# Mutating an antibody Fv against FK506-binding protein 2

The target was FK506-binding protein 2 from Saccharomycetales.

Target sequence: MLSQIWILFTFMVCVIASKSKSDGLKFEITKKIPISKCKLKALPGDMVSVHYTGSLAENGKVFDSSLRRNEPIQFKLGAGQVIAGWEQGITGMCLGEKRTLHIPPELAYGSRGAGGVIPPNAVLDFDVELVDIARN

Starting Fv, numbered sequentially along each chain: VH: EVQLVQSGAEVKKPGSSVKVSCKASGGNFGSLFISWVRQAPGQGLEWMGVILAIADYINYAQKFQGRVTITADESTSTAYMELSSLRSEDTAVYYCARSSLILKGSFYWGQGTLVTVSS VL: NFMLTQPHSVSESPGKTVTISCTRSSGNIGSSPVQWYQQRPGSAPTTVIYEDNKRPSGVPDRFSGSIDSSSNSASLTISGLKTEDEADYYCQSFDSSTKYWVFGGGTKLTVL

The predicted pose of the binder on its target:
């Protein structure tokens, strides 16, 4: 009994380690807001306004951007209105912060893809900028 | 609030063309899928094609390939569907519908445009 | 290259529950998201379910959607039926190979 538990635990650790590239969201902060200027951070429940550019990680092809018309997208953070990778990657951003999000398919559109533009099992890159937070 | 407002009803003769407009408000127009769907009298919904302007993506249903042209003008936030070589069986209400890759549940329909093709 | 088959009509009394089926002819119902639209006479369709089981803002929670892989079908369930629910209902999905929208034939719901 103890040996089988040990084997299962070791196998789970090896599986997790071998899948580090697809374990979850990864991101880089591309515009940092100094702590003294970070007056507000995005939290679940906030109405956020976000500028973005989305591309396929495989080939760099842009499939969507708010910058073409300079019109940010608005949504309620934590309400399931956007893909999970956005909810994770935008939560905790300072107002004015920019990030590049590297989103595995399980936090994006999965095996279904989207609209003939996002293929199945696509890894997505998003450049995001938090441009407004409305909180009650 | 997002609205889709379509051009008014048209009466056409067989062999002519019709161009229906669909003006979107309240959103990032280039980032919207705009689909065209028609409904003949007493019939169900029939998909004709889709455009996503930012990606230069256009796809047509095989039935309409060669007769339908879908375009978009981002400066006016307006999509167009042109159907050529009209026949009496093209008499239908033509709808535009929008959806977003980013905003889930953002499926909205225009009010519809009746196109009547009569000899 | 698949079809979505719906019953032509269903009826039920106010306050009761109705289920409208949507059967996919080939491939897997779960391979693409399923939407449901309500269309009242003389009106444009409106979305009542997206991504199999999610409701847009403003749609009452008595509308629910589900997927059943064993019957290769989707279902729209309306509980606590009201007379204003009398409408045509369409399911819709995507064919991943052609990237086409595929609509079901529609179901007329009568509330008696």

All structures and binding outcomes here were predicted, and no measured affinities support them.

## 1. VL P33W

VL P33W was predicted to improve binding, and this design became the parent, the one on which further mutations were made. Proline at this CDR-L1 position lay against target R112, and tryptophan kept the same partner. The contacts therefore did not reveal the source of the gain. Proline restricts the backbone and lacks an amide hydrogen, so its removal may have mattered more than the ring that replaced it.

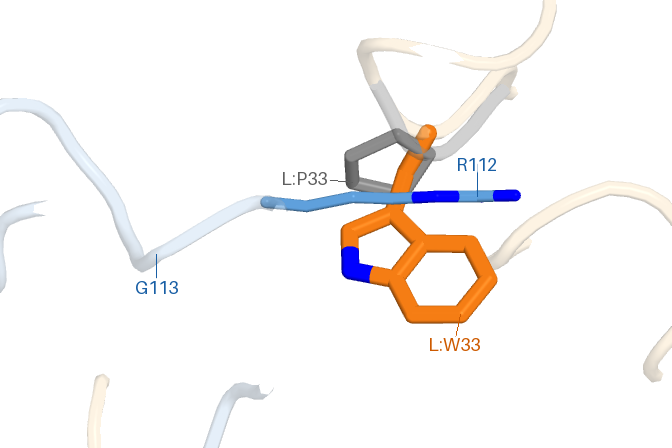
VL P33W beside target R112 and G113, with the old side chain gray, the new one orange and target residues blue. Only one of the repeated predictions is pictured each time, with dashes for its possible hydrogen bonds; only those that persist from model to model count as bonds in the text.

## 2. VH F33Y + VH Y57A

Together, VH F33Y + VH Y57A were predicted to improve binding, and both were carried forward. In CDR-H1, tyrosine preserved the phenylalanine's packing against target G115 and V117 and added a hydrogen bond to the G115 backbone. In CDR-H2, alanine gave up the contact that VH Y57 had made with target V117.

Elsewhere, VH N28 reached target Q74, VH S31 switched to bonding target D64 through its own backbone, and VH E74 lost its polar links to target R68 and R69. A glycine-rich loop offers accessible backbone to a hydroxyl, but the gain could not be assigned to either mutation alone.

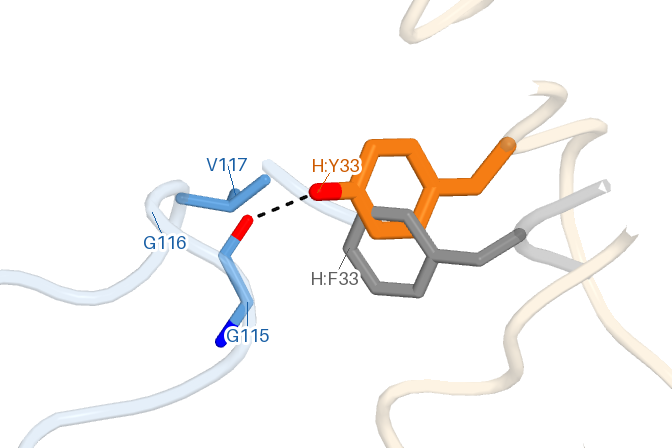
VH F33Y with target G115, G116 and V117.

## 3. VH K104L

VH K104L was predicted to impair binding, so the parent stayed. The CDR-H3 lysine had rested against target Q81 and I83, with a main-chain hydrogen bond to Q81. Leucine retained all of this and also touched target V82, but the hydrogen bonds from VH I54 to target R68 and from VH S77 to target R69 disappeared. Extra hydrophobic contact, even with new contacts in CDR-H1, apparently did not repay the loss of those bonds or of the charge.

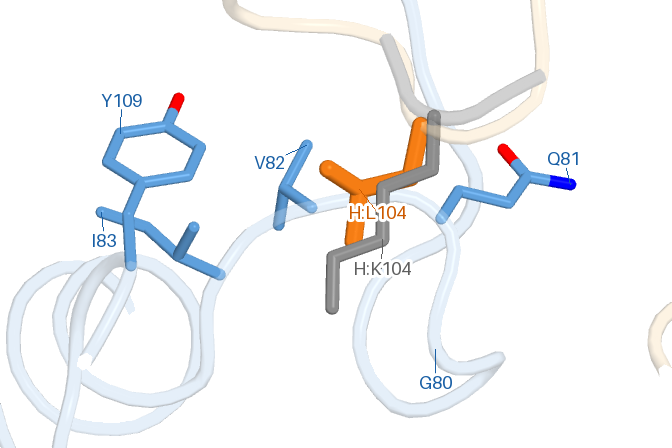
VH K104L with target G80, Q81, V82, I83 and Y109.

## 4. VH I54W

The mutation VH I54W was predicted to impair binding severely and was discarded. In CDR-H2, isoleucine fitted against target V62, F63, D64, S65 and R68, and its backbone bonded to R68. Tryptophan covered the same residues but bonded to the backbone of target F63 instead.

Although some packing appeared elsewhere, VH L52 lost target F63, and VH S31 and S77 lost their hydrogen bonds to target D64 and R69. The bulky indole probably displaced neighbours that had fitted well around isoleucine.

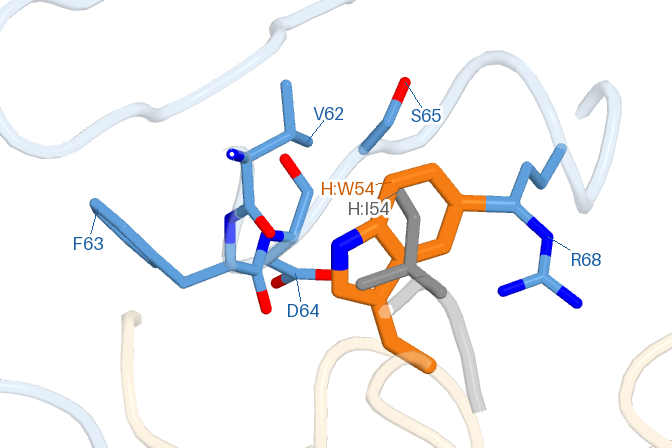
VH I54W against target V62, F63, D64, S65 and R68.

## 5. VH L101Y

VH L101Y was predicted to impair binding greatly, and leucine was kept. In the parent, this CDR-H3 residue touched target V117 and made a backbone hydrogen bond to target Y109. The mutant could not be placed reliably on the target, leaving no new contacts to interpret. One possible reason was that a longer, rigid ring with a polar tip did not fit the space leucine occupied.

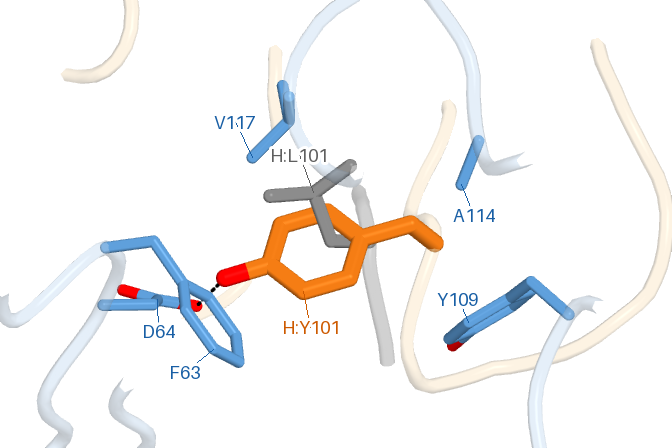
VH L101Y with target F63, D64, Y109, A114 and V117.

## 6. VH I102V

With VH I102V, predicted binding was about the same, and the parent was retained. The CDR-H3 isoleucine sat among target Y52, I73, W86 and F126. Valine, one carbon smaller, lost I73 but still met all three aromatic residues, suggesting that a branched hydrophobic side chain reaching those rings was sufficient.

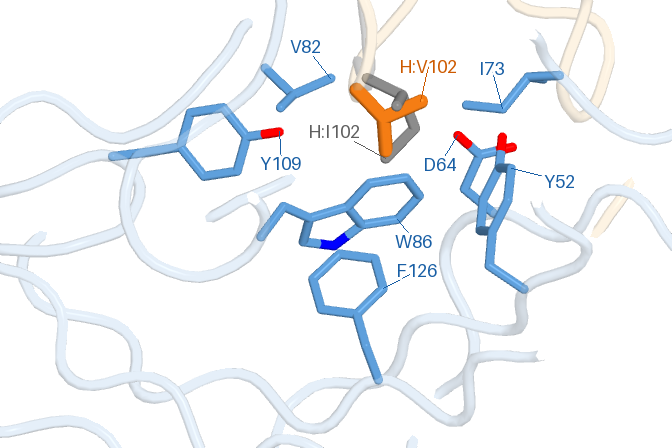
VH I102V among target residues including Y52, I73, W86 and F126.

## 7. VH F29S

VH F29S was predicted to improve binding and gave the new parent. Phenylalanine in CDR-H1 had leaned on target R69, whereas serine lay against target E71. Across the interface, VL W33 lost a hydrogen bond to the backbone of target G113. A smaller polar residue may have suited this charged loop better than a phenyl ring, although the contacts alone did not explain the gain.

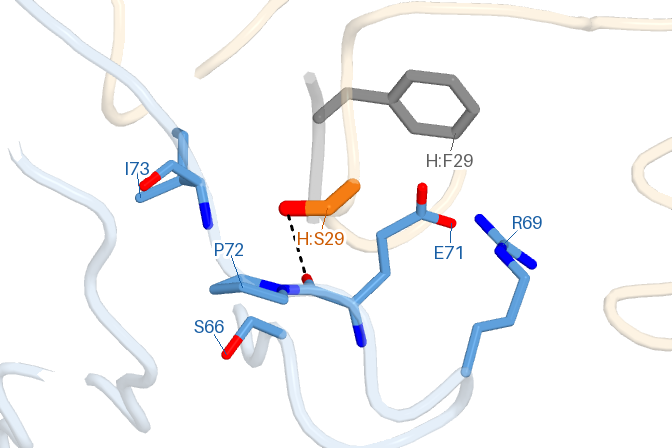
VH F29S near target S66, R69, E71, P72 and I73.

## 8. VH N28S

VH N28S was predicted to leave binding essentially unchanged and was not adopted. In this parent, the CDR-H1 asparagine had no persistent target partner. Serine made a backbone hydrogen bond to target R69, and neighbouring VH S29 gained contact with target I73. These additions apparently counted for little, perhaps because bonds at a surface compete with water.

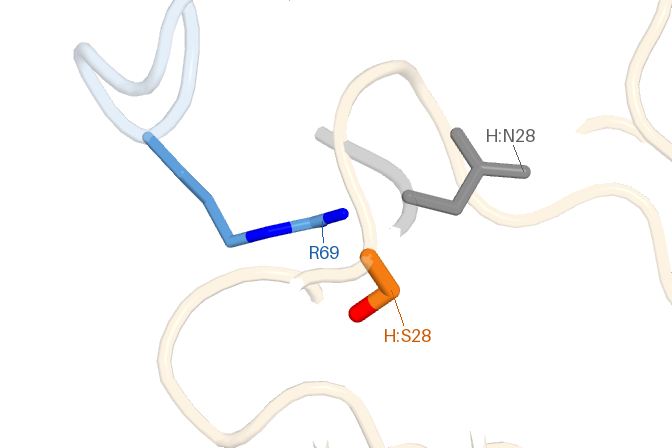
VH N28S beside target R69.

## 9. VL D52G + VL F94W

The pair VL D52G + VL F94W made little difference to predicted binding, and neither was kept. Glycine removed the CDR-L2 salt bridge to target R112, while tryptophan in CDR-L3 covered target G115 and G116 as phenylalanine had. Either the salt bridge contributed little or the larger ring offset its loss; the paired design could not distinguish these explanations.

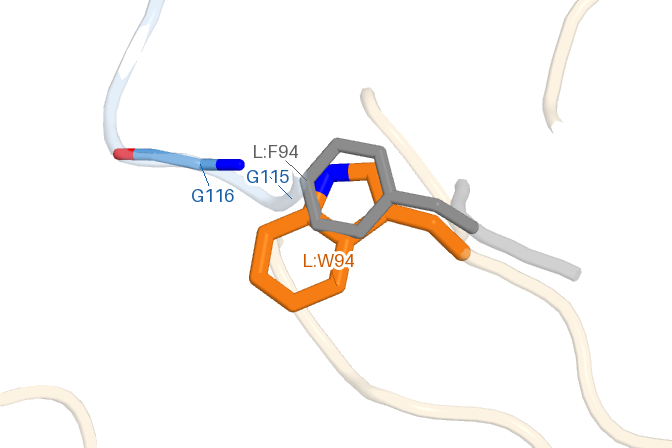
VL F94W against target G115 and G116.

## 10. VL S31N

Predicted binding held steady with VL S31N, so the parent stood. Both serine and asparagine only grazed target R112 from CDR-L1. Exchanging small polar residues at the rim probably left the interface with little to gain or lose.

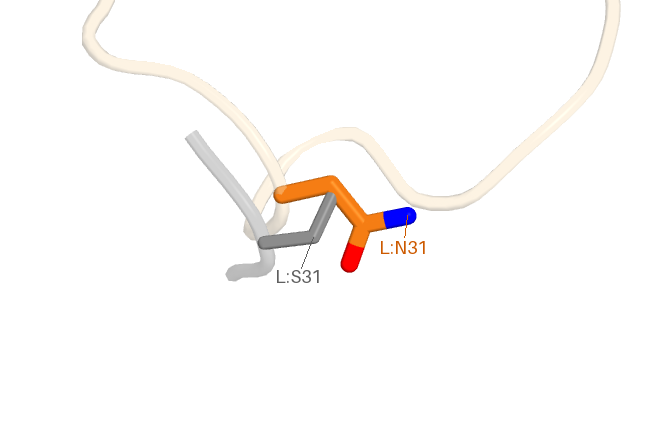
VL S31N, with no target residue near enough to be drawn.

## 11. VL W101F

VL W101F was predicted to leave binding much as it was and was not carried forward. The CDR-L3 tryptophan rested on target G115, which the smaller phenylalanine scarcely reached. Close packing at this spot thus seemed dispensable, at least while an aromatic residue remained.

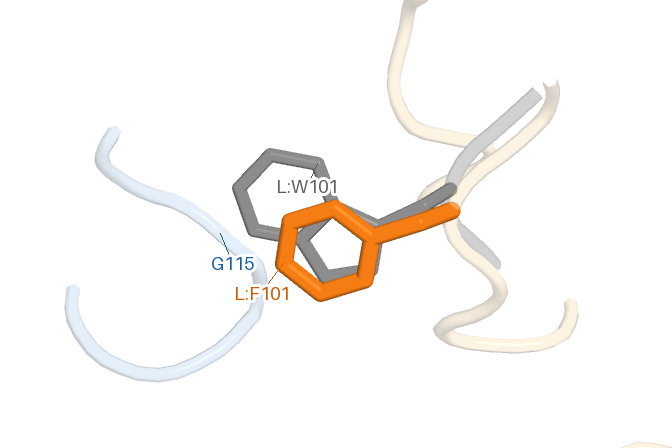
VL W101F near target G115.

## 12. VH L52F + VL G30E

Combining VH L52F + VL G30E had no clear effect on predicted binding, and the parent remained. In CDR-H2, phenylalanine kept leucine's contact with target V117 but exchanged target F63 for G115. VH A55 picked up target F63, while VH Y33 lost both its bond to target G115 and its packing against V117. This looked like a redistribution of contacts with no net benefit.

In CDR-L1, glutamate kept glycine's backbone bond to target R112 but formed no salt bridge, despite bringing an opposite charge nearby.

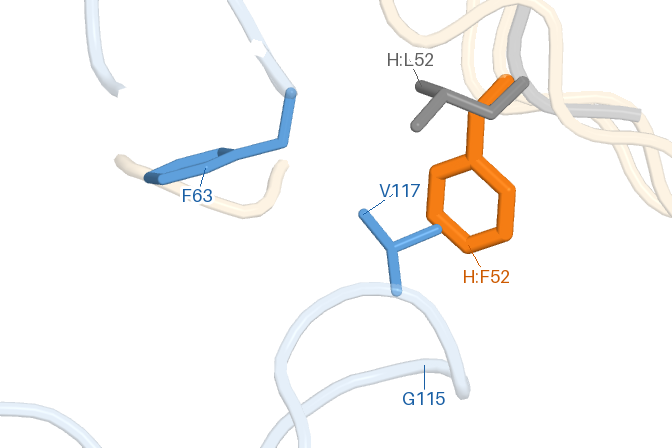
VH L52F with target F63, G115 and V117.

## 13. VL W33A

VL W33A was predicted to bind about as well as the parent, which kept its tryptophan. Alanine only brushed target R112, where the indole had packed against it. That packing was therefore probably not the main benefit in design 1. Since both replacements served similarly, the simpler inference was that proline had been unfavorable here.

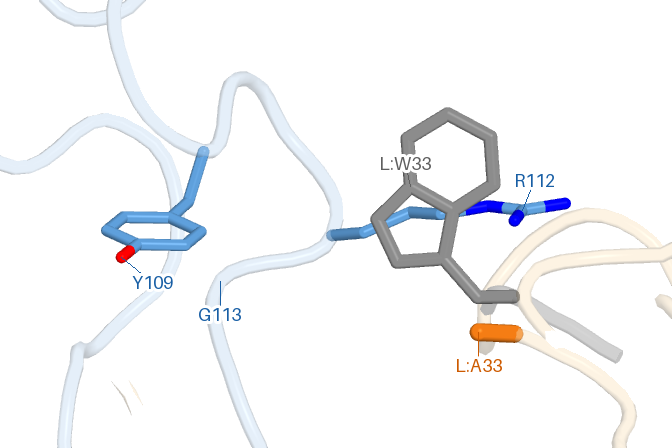
VL W33A with target Y109, R112 and G113.

## 14. VH S31V

VH S31V was predicted to impair binding and was dropped. The CDR-H1 serine had bonded to target D64 through its backbone, whereas valine made only glancing contact with target Y52, D64 and R69. VH I54 also lost target F63, and VH S77 lost its bond to target R69.

A potentially repulsive approach between VH R98 and target R69 disappeared too, without rescuing the design. Valine's branching close to the backbone may have kept the loop from settling against target D64.

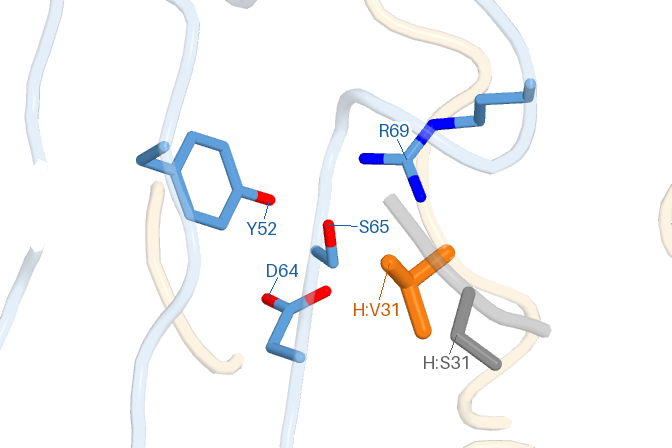
VH S31V among target Y52, D64, S65 and R69.

## 15. VH S29N + VL S31Y

VH S29N + VL S31Y left predicted binding roughly level, and neither entered the parent. Asparagine in CDR-H1 skimmed target R69 and E71, loosening serine's contact with E71. Tyrosine in CDR-L1 engaged target R112 no more than serine had. Unless the mutations offset each other, this suggested that design 7 owed more to replacing phenylalanine with a smaller polar residue than to a specific serine contact.

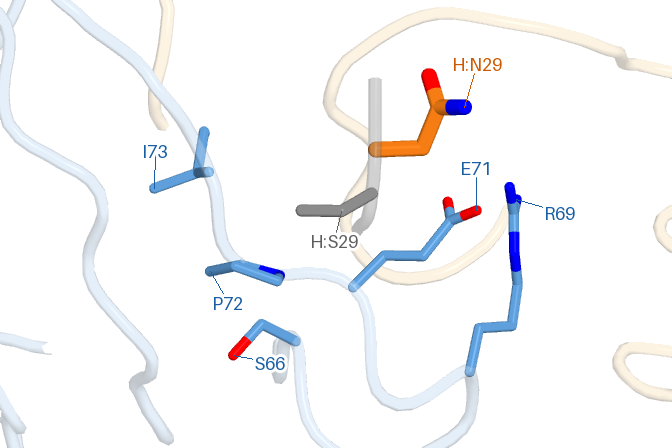
VH S29N near target S66, R69, E71, P72 and I73.

## 16. VH Y33F + VL S32G

VH Y33F + VL S32G was predicted to leave binding about unchanged, and the parent was kept. Phenylalanine lost the hydrogen bond to target G115 but lay against G115 and V117. Glycine in CDR-L1 made a backbone bond to target R112, which serine had hardly reached.

Meanwhile, VH S31 gained bonds to target D64 and S65, VH A55 replaced VH L52 and I54 against target F63, and VH S77 lost target R69. The tyrosine hydroxyl seemed dispensable in this setting, though the new bonds may have compensated for it.

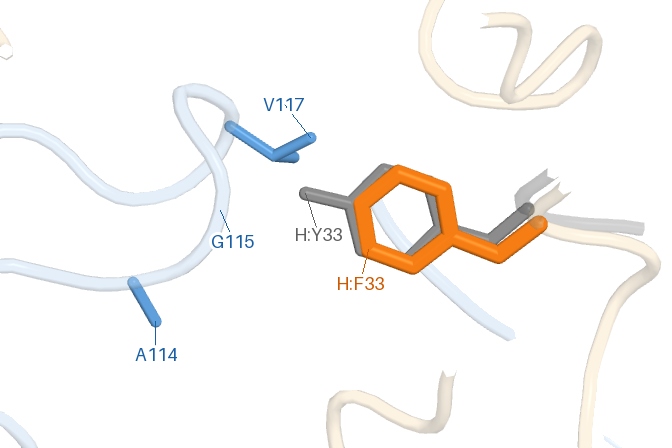
VH Y33F with target A114, G115 and V117.

## The resulting Fv and the target's preferences

Design 7 was the best overall. It carried VH F29S + VH F33Y + VH Y57A + VL P33W, which together were predicted to improve binding greatly over the start, and its interface was modelled with confidence.

Final Fv: VH: EVQLVQSGAEVKKPGSSVKVSCKASGGNSGSLYISWVRQAPGQGLEWMGVILAIADAINYAQKFQGRVTITADESTSTAYMELSSLRSEDTAVYYCARSSLILKGSFYWGQGTLVTVSS VL: NFMLTQPHSVSESPGKTVTISCTRSSGNIGSSWVQWYQQRPGSAPTTVIYEDNKRPSGVPDRFSGSIDSSSNSASLTISGLKTEDEADYYCQSFDSSTKYWVFGGGTKLTVL

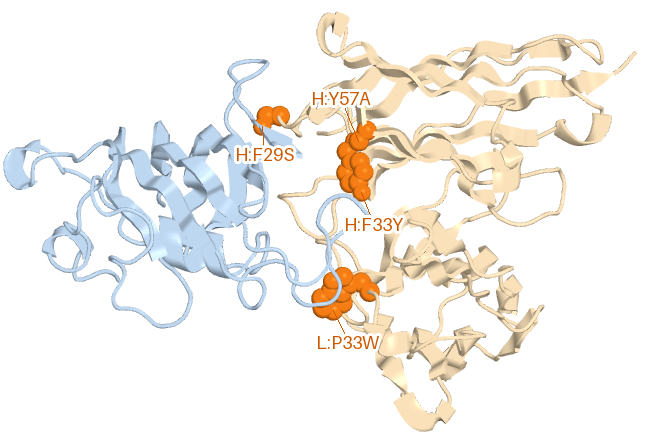
The whole final complex, with the target pale blue, the binder pale orange and side chains that differ from the start as orange spheres.

The predictions favored an interface carried mainly by VH, with moderately sized aliphatic residues at its core: VH I54 against target V62 to S65 and R68, VH L101 beside target Y109 and V117, and isoleucine or valine at VH 102 among target Y52, W86 and F126. Around these, they favored serine at VH 31 by target D64, a small polar residue at VH 29 by target E71, and lysine over leucine at VH 104 by target Q81. An aromatic residue at VH 33 met the target's glycine-rich loop, though no other kind was tried there.

VL contacts around target R112, G115 and G116 tolerated varied side chains, with tryptophan or alanine both acceptable in place of VL P33. The mutations to avoid, according to the predictions, were above all the large aromatics tried at VH 54 and 101, followed by the hydrophobic replacements at VH 31 and 104.